# Substitutions in a minibinder against a DUF559 domain-containing protein

Target, a DUF559 domain-containing protein: MQNNPFAREMRSDPTPAEREFWTLLLPFRENGWHIRRQAPIGSFVVDFVCKRIGVIFEIDGETHYIDGAAEKDAARTAYLASRGYRVVRFTNDEVLRESDGVYWELMDLFGDPAEGWAVPENWQK

Starting binder: MMKEKIKKAVKIIKKYGGKEAKKNPEFKKLIKEINEEASSSGSEEAFEYAGIVLGPRLSRYNGFPKFYPAHAKEFFFKLVQLLEQQ

Co-folded model of the target and the binder:
């Protein structure tokens, strides 16, 4: 299988926010959640994915003011939803400066690591 | 085990809040024991784990260190020092 040059480059040079988000995931990964970085899904490469519960995390910079960016983001989100994935987005600033809030959102998705590993019975993708 | 002691510490924070947990003798004892167990493990990741689980719950209360993921171990060490001053 030919190596994916995007996967190699992304794995060796994550942004600061991507590194910090991966660190926030440590208790969940230690509890058995399998989360992949820079994962291909169809024609897209997503920042993070947990396939078991169908969630993609995207750590976004400031792209909202570029013409056409909102339409491309909507199409990307619609495609990923058609594949069974919910896209959860955090800004770089949220991850770097408001990491407490990001951690609380992760607990809502994965459960509290301090209460043991469990997927909530009523989990919705 | 260290993870069981962290669970107990979290329960105290949930029940009483951070201000009362800070004064709680059982909470102080648990944090001390977690520190000793992480130190004995030889693993920096054990300190990091403790900091990430405890930090976001405590840093919202005045008088606790600010939590940053890149400094999760430092959060935990500052927490230990804080509780020893009491």
């Amino acid at each position: 299988m030919q190596n994916n040059p995007f996967a190699r480059e992304m794995r060796s040079d994550p942004t600061p926010a991507e590194r910090e988000f991966w660190t926030l995931l440590l208790p969940f990964r230690e509890n058995g959640w399998h989360i992949r970085r820079q994962a291909p899904i169809g024609s897209f490469v997503v920042d993070f994915v947990c396939k078991r519960i169908g969630v993609i995390f995207e750590i976004d910079g400031e792209t909202h003011y570029i013409d056409g960016a909102a339409e491309k983001d909507a199409a990307r989100t619609a495609y990923l939803a058609s594949r069974g994935y919910r896209v959860v987005r955090f800004t770089n600033d949220e991850v770097l400066r408001e990491s407490d809030g990001v951690y609380w959102e992760l607990m809502d998705l994965f459960g509290d690591p301090a209460e043991g590993w469990a997927v909530p019975e009523n989990w919705q993708k | 085990m260290m993870k069981e002691k962290i669970k107990k510490a979290v329960k105290i924070i949930k029940k009483y809040g951070g201000k009362e947990a800070k004064k709680n003798p059982e909470f102080k004892k648990l944090i001390k024991e977690i520190n000793e167990e992480a130190s004995s493990s030889g693993s920096e990741e054990a300190f990091e784990y403790a900091g990430i689980v405890l930090g976001p719950r405590l840093s919202r209360y005045n008088g606790f260190p600010k939590f940053y993921p890149a400094h999760a171990k430092e959060f935990f060490f500052k927490l230990v020092q804080l509780l020893e001053q009491q």

All structures, and all gains or losses in binding, are computed rather than measured.

## Helix 4 and helix 1

Q: Does changing Y to L at position 49 and S to K at position 59 damage binding?

A: It does; predicted binding suffers greatly. In the starting binder's helix 4, Y49 rests against target P27 and E30, and S59 hydrogen-bonds to target D100. The mutant cannot be placed reliably on the target, and neither substitution can be blamed alone.

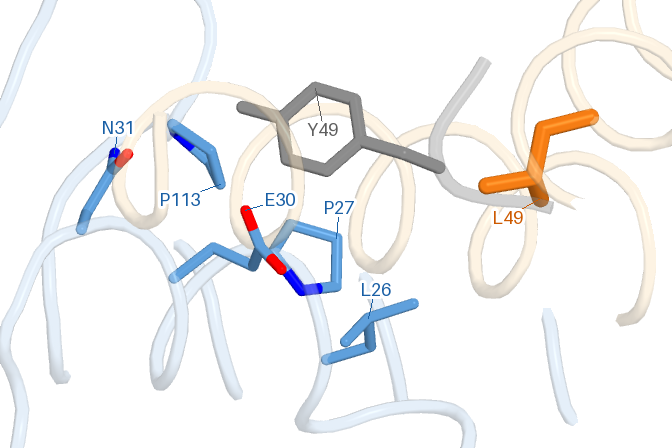
Y to L at position 49, overlaid on the earlier pose, with the old side chain gray, the new one orange and target residues, including P27 and E30, blue. Dashes in these pictures mark polar contacts in a single prediction; a bond that most other predictions lack is treated as absent in the text.

Q: Would K to Y at position 3, with R to F at position 57, make binding worse or better?

A: Far worse, by prediction. Binder K3, in helix 1, forms a salt bridge with target E30. Binder R57, in helix 4, forms another with target D112 and lies against W104 and M107. Aromatic rings can make neither bridge, which may explain why no convincing complex emerges.

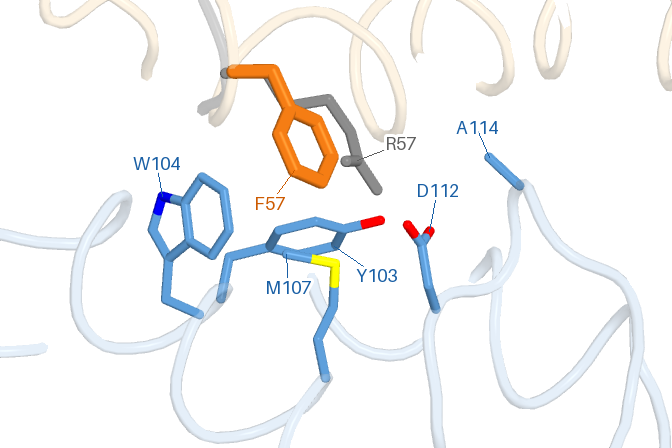
R to F at position 57, overlaid on the earlier pose near target W104, M107 and D112.

Q: With E to I at position 48, is the binder stronger or weaker?

A: Stronger, as modelled. This helix 4 position touches target L26 before and after, and isoleucine is presumably a better neighbor for leucine than charged glutamate is. This mutant becomes the running best.

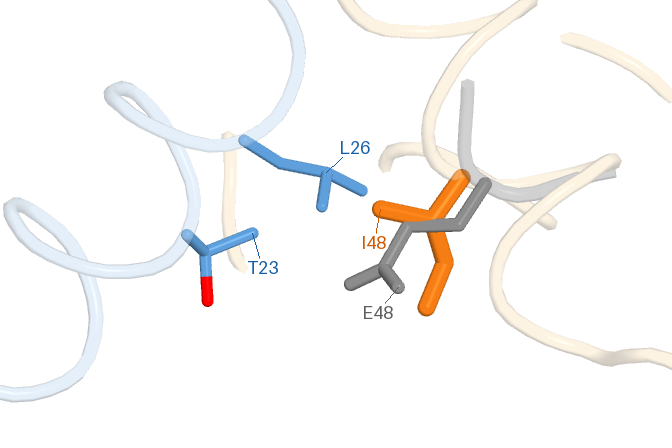
E to I at position 48, beside target T23 and L26.

Q: After R to H at position 57, how well does the design bind?

A: Much less well, the prediction says. Histidine still touches target W104, but loses M107 and trades the D112 salt bridge for a hydrogen bond, probably because it is shorter and mostly uncharged. Binder V53 gains target A114, while binder P56 loses target D100.

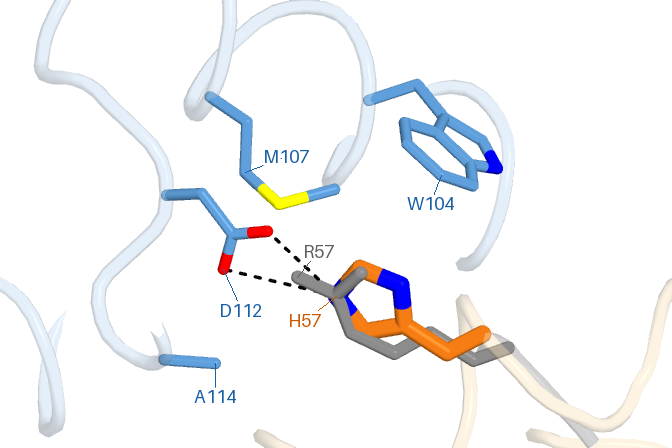
R to H at position 57, with target W104, M107 and D112.

Q: What is the likely effect of V to I at position 10?

A: No real change in predicted binding. Binder V10, in helix 1, sits against target A114, whereas isoleucine only grazes it. This small contact seems to tolerate some loosening. The running best keeps valine.

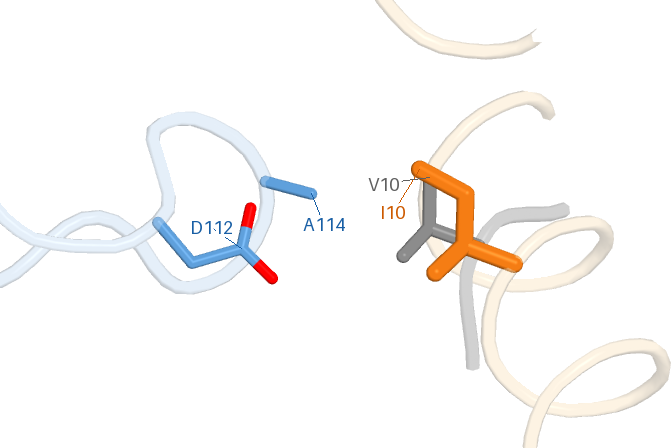
V to I at position 10, near target D112 and A114.

## The two helices and the loop

Q: Does changing R to K at position 60 and F to Y at position 67 damage binding?

A: It does; modelled binding falls steeply, with no dependable pose. Binder R60, in helix 4, leans on target W104, and binder F67, in the loop, on target L24. Both substitutions look mild, but lysine lacks arginine's flat end and tyrosine adds a polar hydroxyl. Either could be responsible.

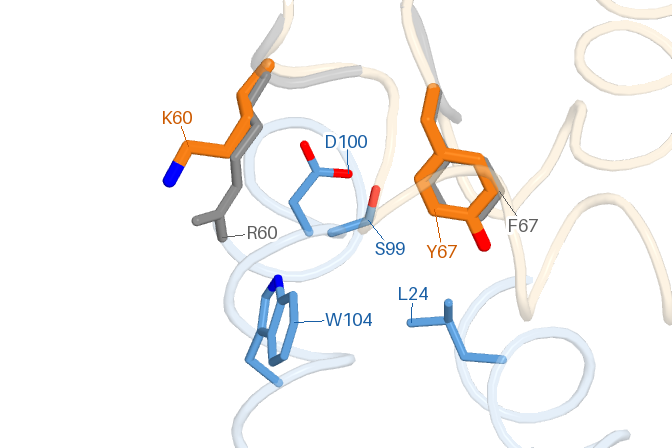
R to K at position 60 and F to Y at position 67, overlaid on the earlier pose near target L24 and W104.

Q: Would V to I at position 53, with P to L at position 56, make binding worse or better?

A: Far worse, as computed. Both helix 4 positions keep their target partners: P27 for 53, and D100 and Y103 for 56. Elsewhere, binder K14, R57 and F67 lose target D112, M107 and L24, respectively, although binder K3 and Y49 gain hydrogen bonds. The extra bulk may disturb the surrounding fit.

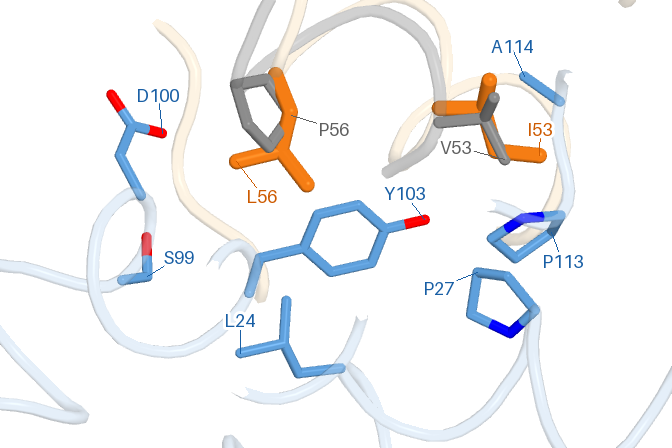
V to I at position 53 and P to L at position 56, with target P27, D100 and Y103.

Q: With K to Y at position 11 and R to M at position 57, is the binder stronger or weaker?

A: Much weaker, by prediction. Position 11, in helix 1, makes no lasting target contact either way. Methionine gives up arginine's hold on target W104, M107 and D112, and binder I52 loses target L24. Position 57 is the likelier cause, though this pair does not isolate it.

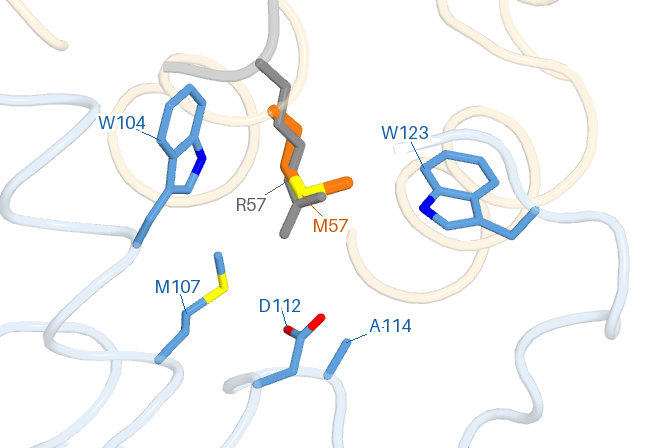
R to M at position 57, with target W104, M107 and D112.

Q: After I to D at position 52 and P to L at position 69, how well does the design bind?

A: It is expected to bind far less well, and its placement becomes uncertain. Binder I52, in helix 4, nestles among target T23, L24, L26, P27 and Y103, a largely nonpolar patch where burying a charge should be costly. Replacing the loop's P69, which touches target L24 and S99, may also matter.

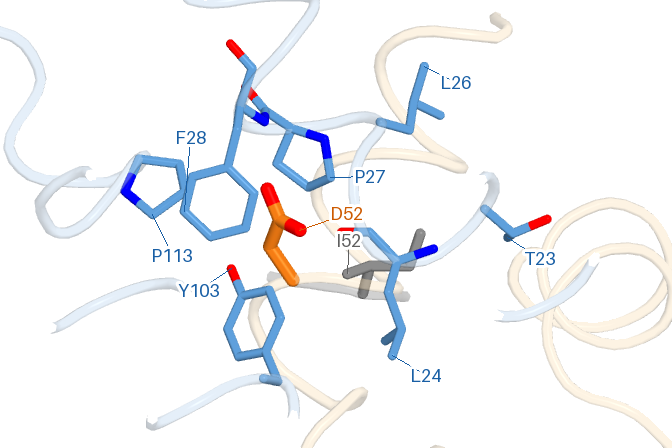
I to D at position 52, overlaid on the earlier pose near target L24, P27 and Y103.

Q: What is the likely effect of K to L at position 14 and F to L at position 67?

A: A large predicted loss, with no trustworthy bound arrangement. Leucine cannot make the salt bridges from K14, in binder helix 1, to target D112 and E115. In the loop, it replaces the ring that meets target L24. The two effects cannot be separated.

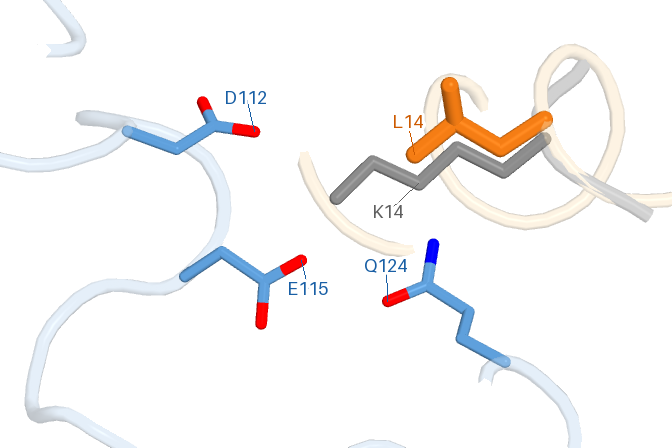
K to L at position 14, overlaid on the earlier pose near target D112 and E115.

Q: Does R to S at position 57 damage binding?

A: It does; computed binding drops sharply. Serine keeps no steady contact with the target, probably being too short to reach W104, M107 or D112.

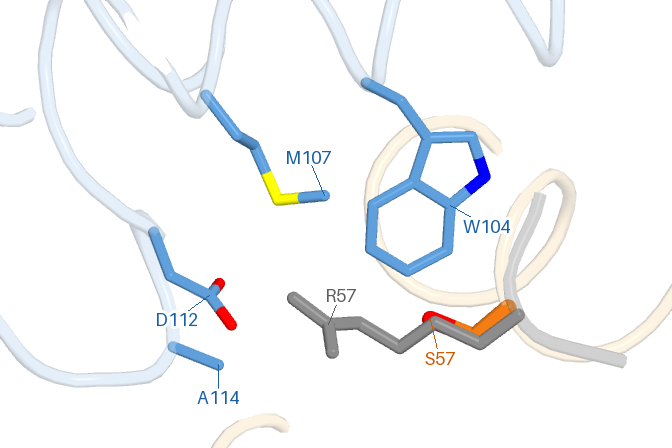
R to S at position 57, with target W104, M107 and D112.

## The loop and the middle of helix 4

Q: Would R to I at position 57, with P to A at position 69, make binding worse or better?

A: Better, by prediction. Isoleucine only brushes target W104 and loses M107 and D112. Alanine, however, keeps target L24 and adds a backbone hydrogen bond to S99, plausibly because it has the backbone NH that proline lacks. Binder P56 gains a backbone hydrogen bond to target W104, and binder F67 settles against target S99 and D100. These gains may outweigh losing arginine, but neither substitution is tested alone. Both enter the running best.

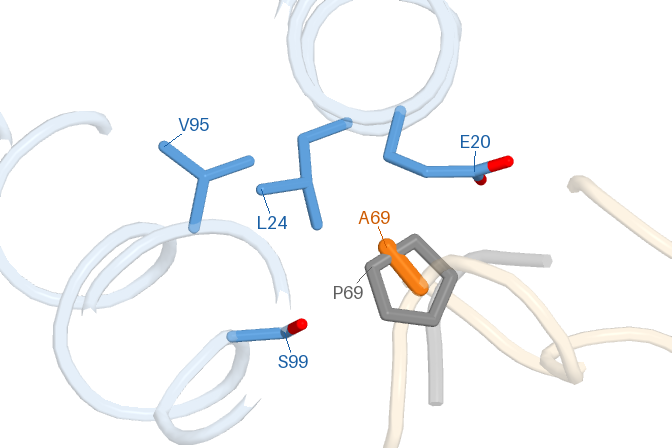
P to A at position 69, with target L24 and S99.

Q: With V to M at position 53 and A to V at position 69, is the binder stronger or weaker?

A: Stronger, as modelled. Methionine keeps target P27 and also reaches P113 and A114. Valine retains the backbone hydrogen bond while fitting against target E20, T23, L24 and S99. Either patch of added packing could help, and both substitutions are carried forward.

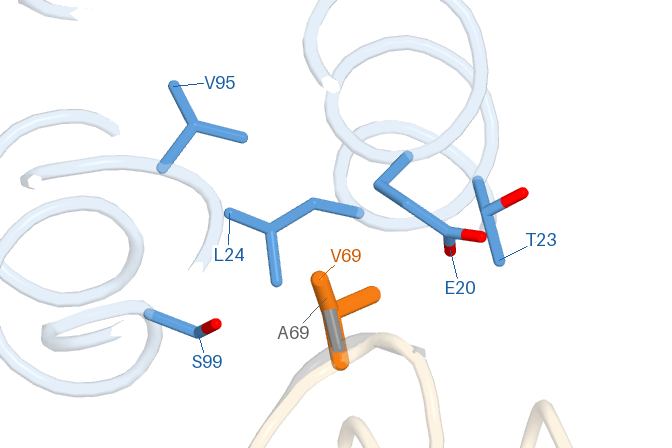
A to V at position 69, with target E20, T23, L24 and S99.

Q: After V to G at position 69, how well does the design bind?

A: Less well, the prediction says. Glycine keeps the backbone bond to target S99 but none of valine's packing, suggesting that the side chain matters too. Binder A70 gains a backbone hydrogen bond to target E20, while binder I52 loses target L24 and binder K66 loses its salt bridge to target D100.

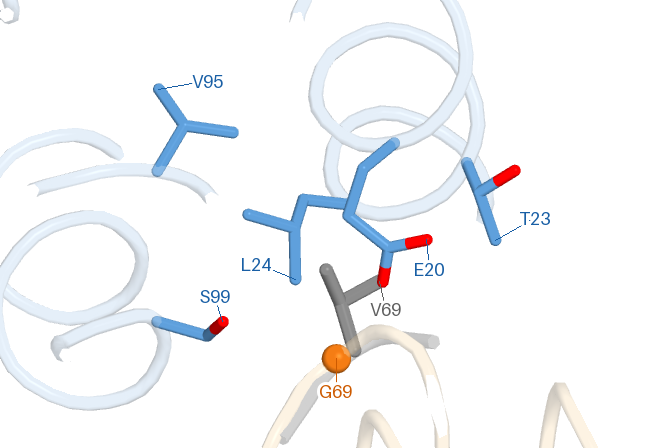
V to G at position 69, with target E20, T23, L24 and S99.

Q: What is the likely effect of P to A at position 56 and R to I at position 60?

A: A loss in predicted binding. Alanine keeps target Y103 but gives up D100 and the backbone bond to W104. Isoleucine keeps target W104 and, along with binder S59, presses against target D100. A nonpolar group may suit that carboxylate poorly, though either substitution could be at fault.

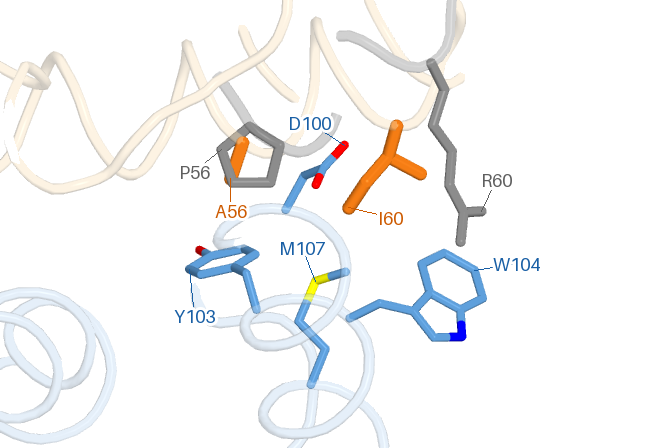
P to A at position 56 and R to I at position 60, with target D100, Y103 and W104.

Q: Does changing F to L at position 67 and V to G at position 69 damage binding?

A: It does; modelled binding suffers badly. Binder L67 and G69 merely skim target S99 and E20, respectively. Binder K66 loses its salt bridge to target E98, and binder A70 leaves target E20. Glycine alone costs less, which suggests that the F67 ring helps seat the loop.

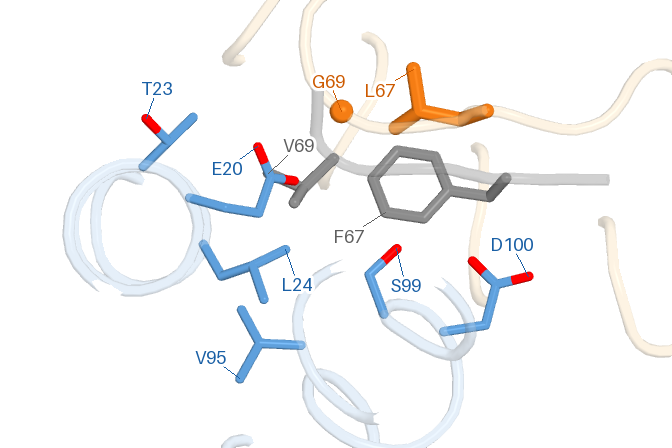
F to L at position 67 and V to G at position 69, with target E20, L24 and S99.

## Helix contacts from target W104 to E115

Q: Would I to D at position 57, with R to L at position 60, make binding worse or better?

A: Far worse, as computed, with no reliable pose. In the running best, I57 now lies against target W104 and M107, and binder R60 also meets W104. Aspartate probably suits this nonpolar patch poorly and may be repelled by target D112, but leucine's share is unknown.

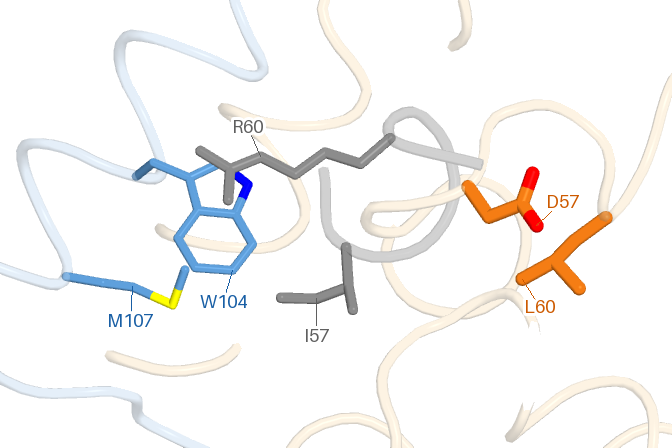
I to D at position 57 and R to L at position 60, overlaid on the earlier pose near target W104 and M107.

Q: With M to V at position 53, is the binder stronger or weaker?

A: Neither; predicted binding is comparable. Valine keeps target P27 and lets go of P113 and A114, so those contacts appear to add little. This reversal points to V69 as the main source of the gain when positions 53 and 69 change together. The running best keeps M53.

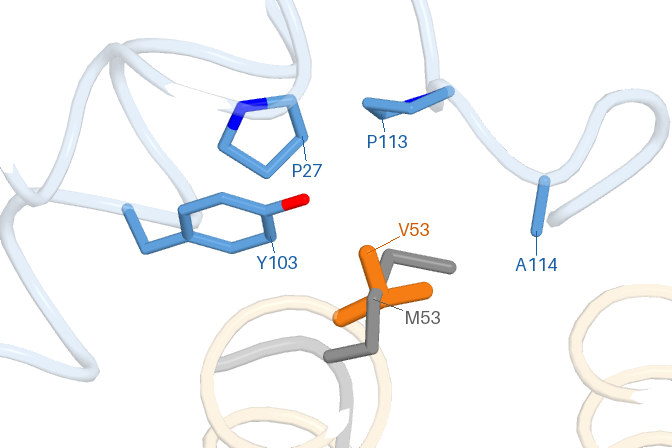
M to V at position 53, with target P27, P113 and A114.

Q: After K to V at position 14 and P to E at position 56, how well does the design bind?

A: It is expected to bind far less well. Valine loses the salt bridges to target D112 and E115 and touches A118 instead. Glutamate keeps only target Y103, perhaps repelled by D100. The binder shifts: its K7 and V10 leave target A114, its I6 and K7 meet target W117, and its K3 trades the salt bridge with target E30 for a hydrogen bond to that residue's backbone. Either substitution could drive the move.

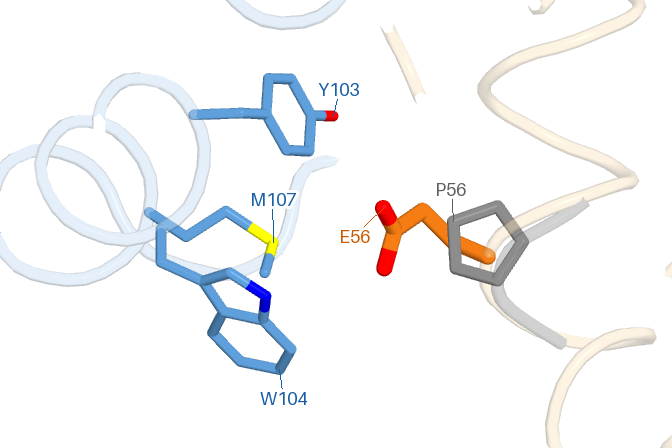
P to E at position 56, with the earlier binder overlaid on the mutant's pose near target Y103, W104 and M107.

## The whole interface

The best design carries E to I at position 48, V to M at position 53, R to I at position 57 and P to V at position 69. It is predicted to bind far better than the starting binder, through a confidently modelled interface.

Its sequence: MMKEKIKKAVKIIKKYGGKEAKKNPEFKKLIKEINEEASSSGSEEAFIYAGIMLGPILSRYNGFPKFYVAHAKEFFFKLVQLLEQQ

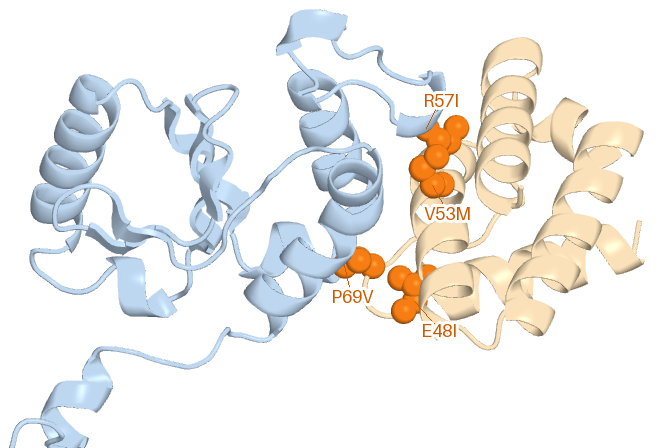
The final complex, with the target pale blue, the binder pale orange and side chains that differ from the start as orange spheres.

The predictions favor a largely nonpolar face on binder helix 4. I52 occupies the patch formed by target T23, L24, P27 and Y103, flanked by binder Y49 and P56. Isoleucine is preferred to glutamate at 48, although it is not among the final complex's contacts, and either valine or methionine serves at 53. Position 57, facing target W104 and M107, is selective: arginine fares far better than histidine or serine, and isoleucine succeeds alongside a changed loop.

In the binder's loop, the predictions favor phenylalanine at 67 and valine at 69, which combines compact packing with a backbone hydrogen bond to target S99. Around the edge, the best design keeps K3, K14 and K66 opposite acidic target residues, S59 bonded to target D100, and R60 against target W104, though none of these is tested alone.

The predictions argue against glycine at 69 and, with the caution due to paired substitutions, against acidic side chains at 52, 56 or 57, a bulky residue at 56, and removing the helix 1 salt bridges.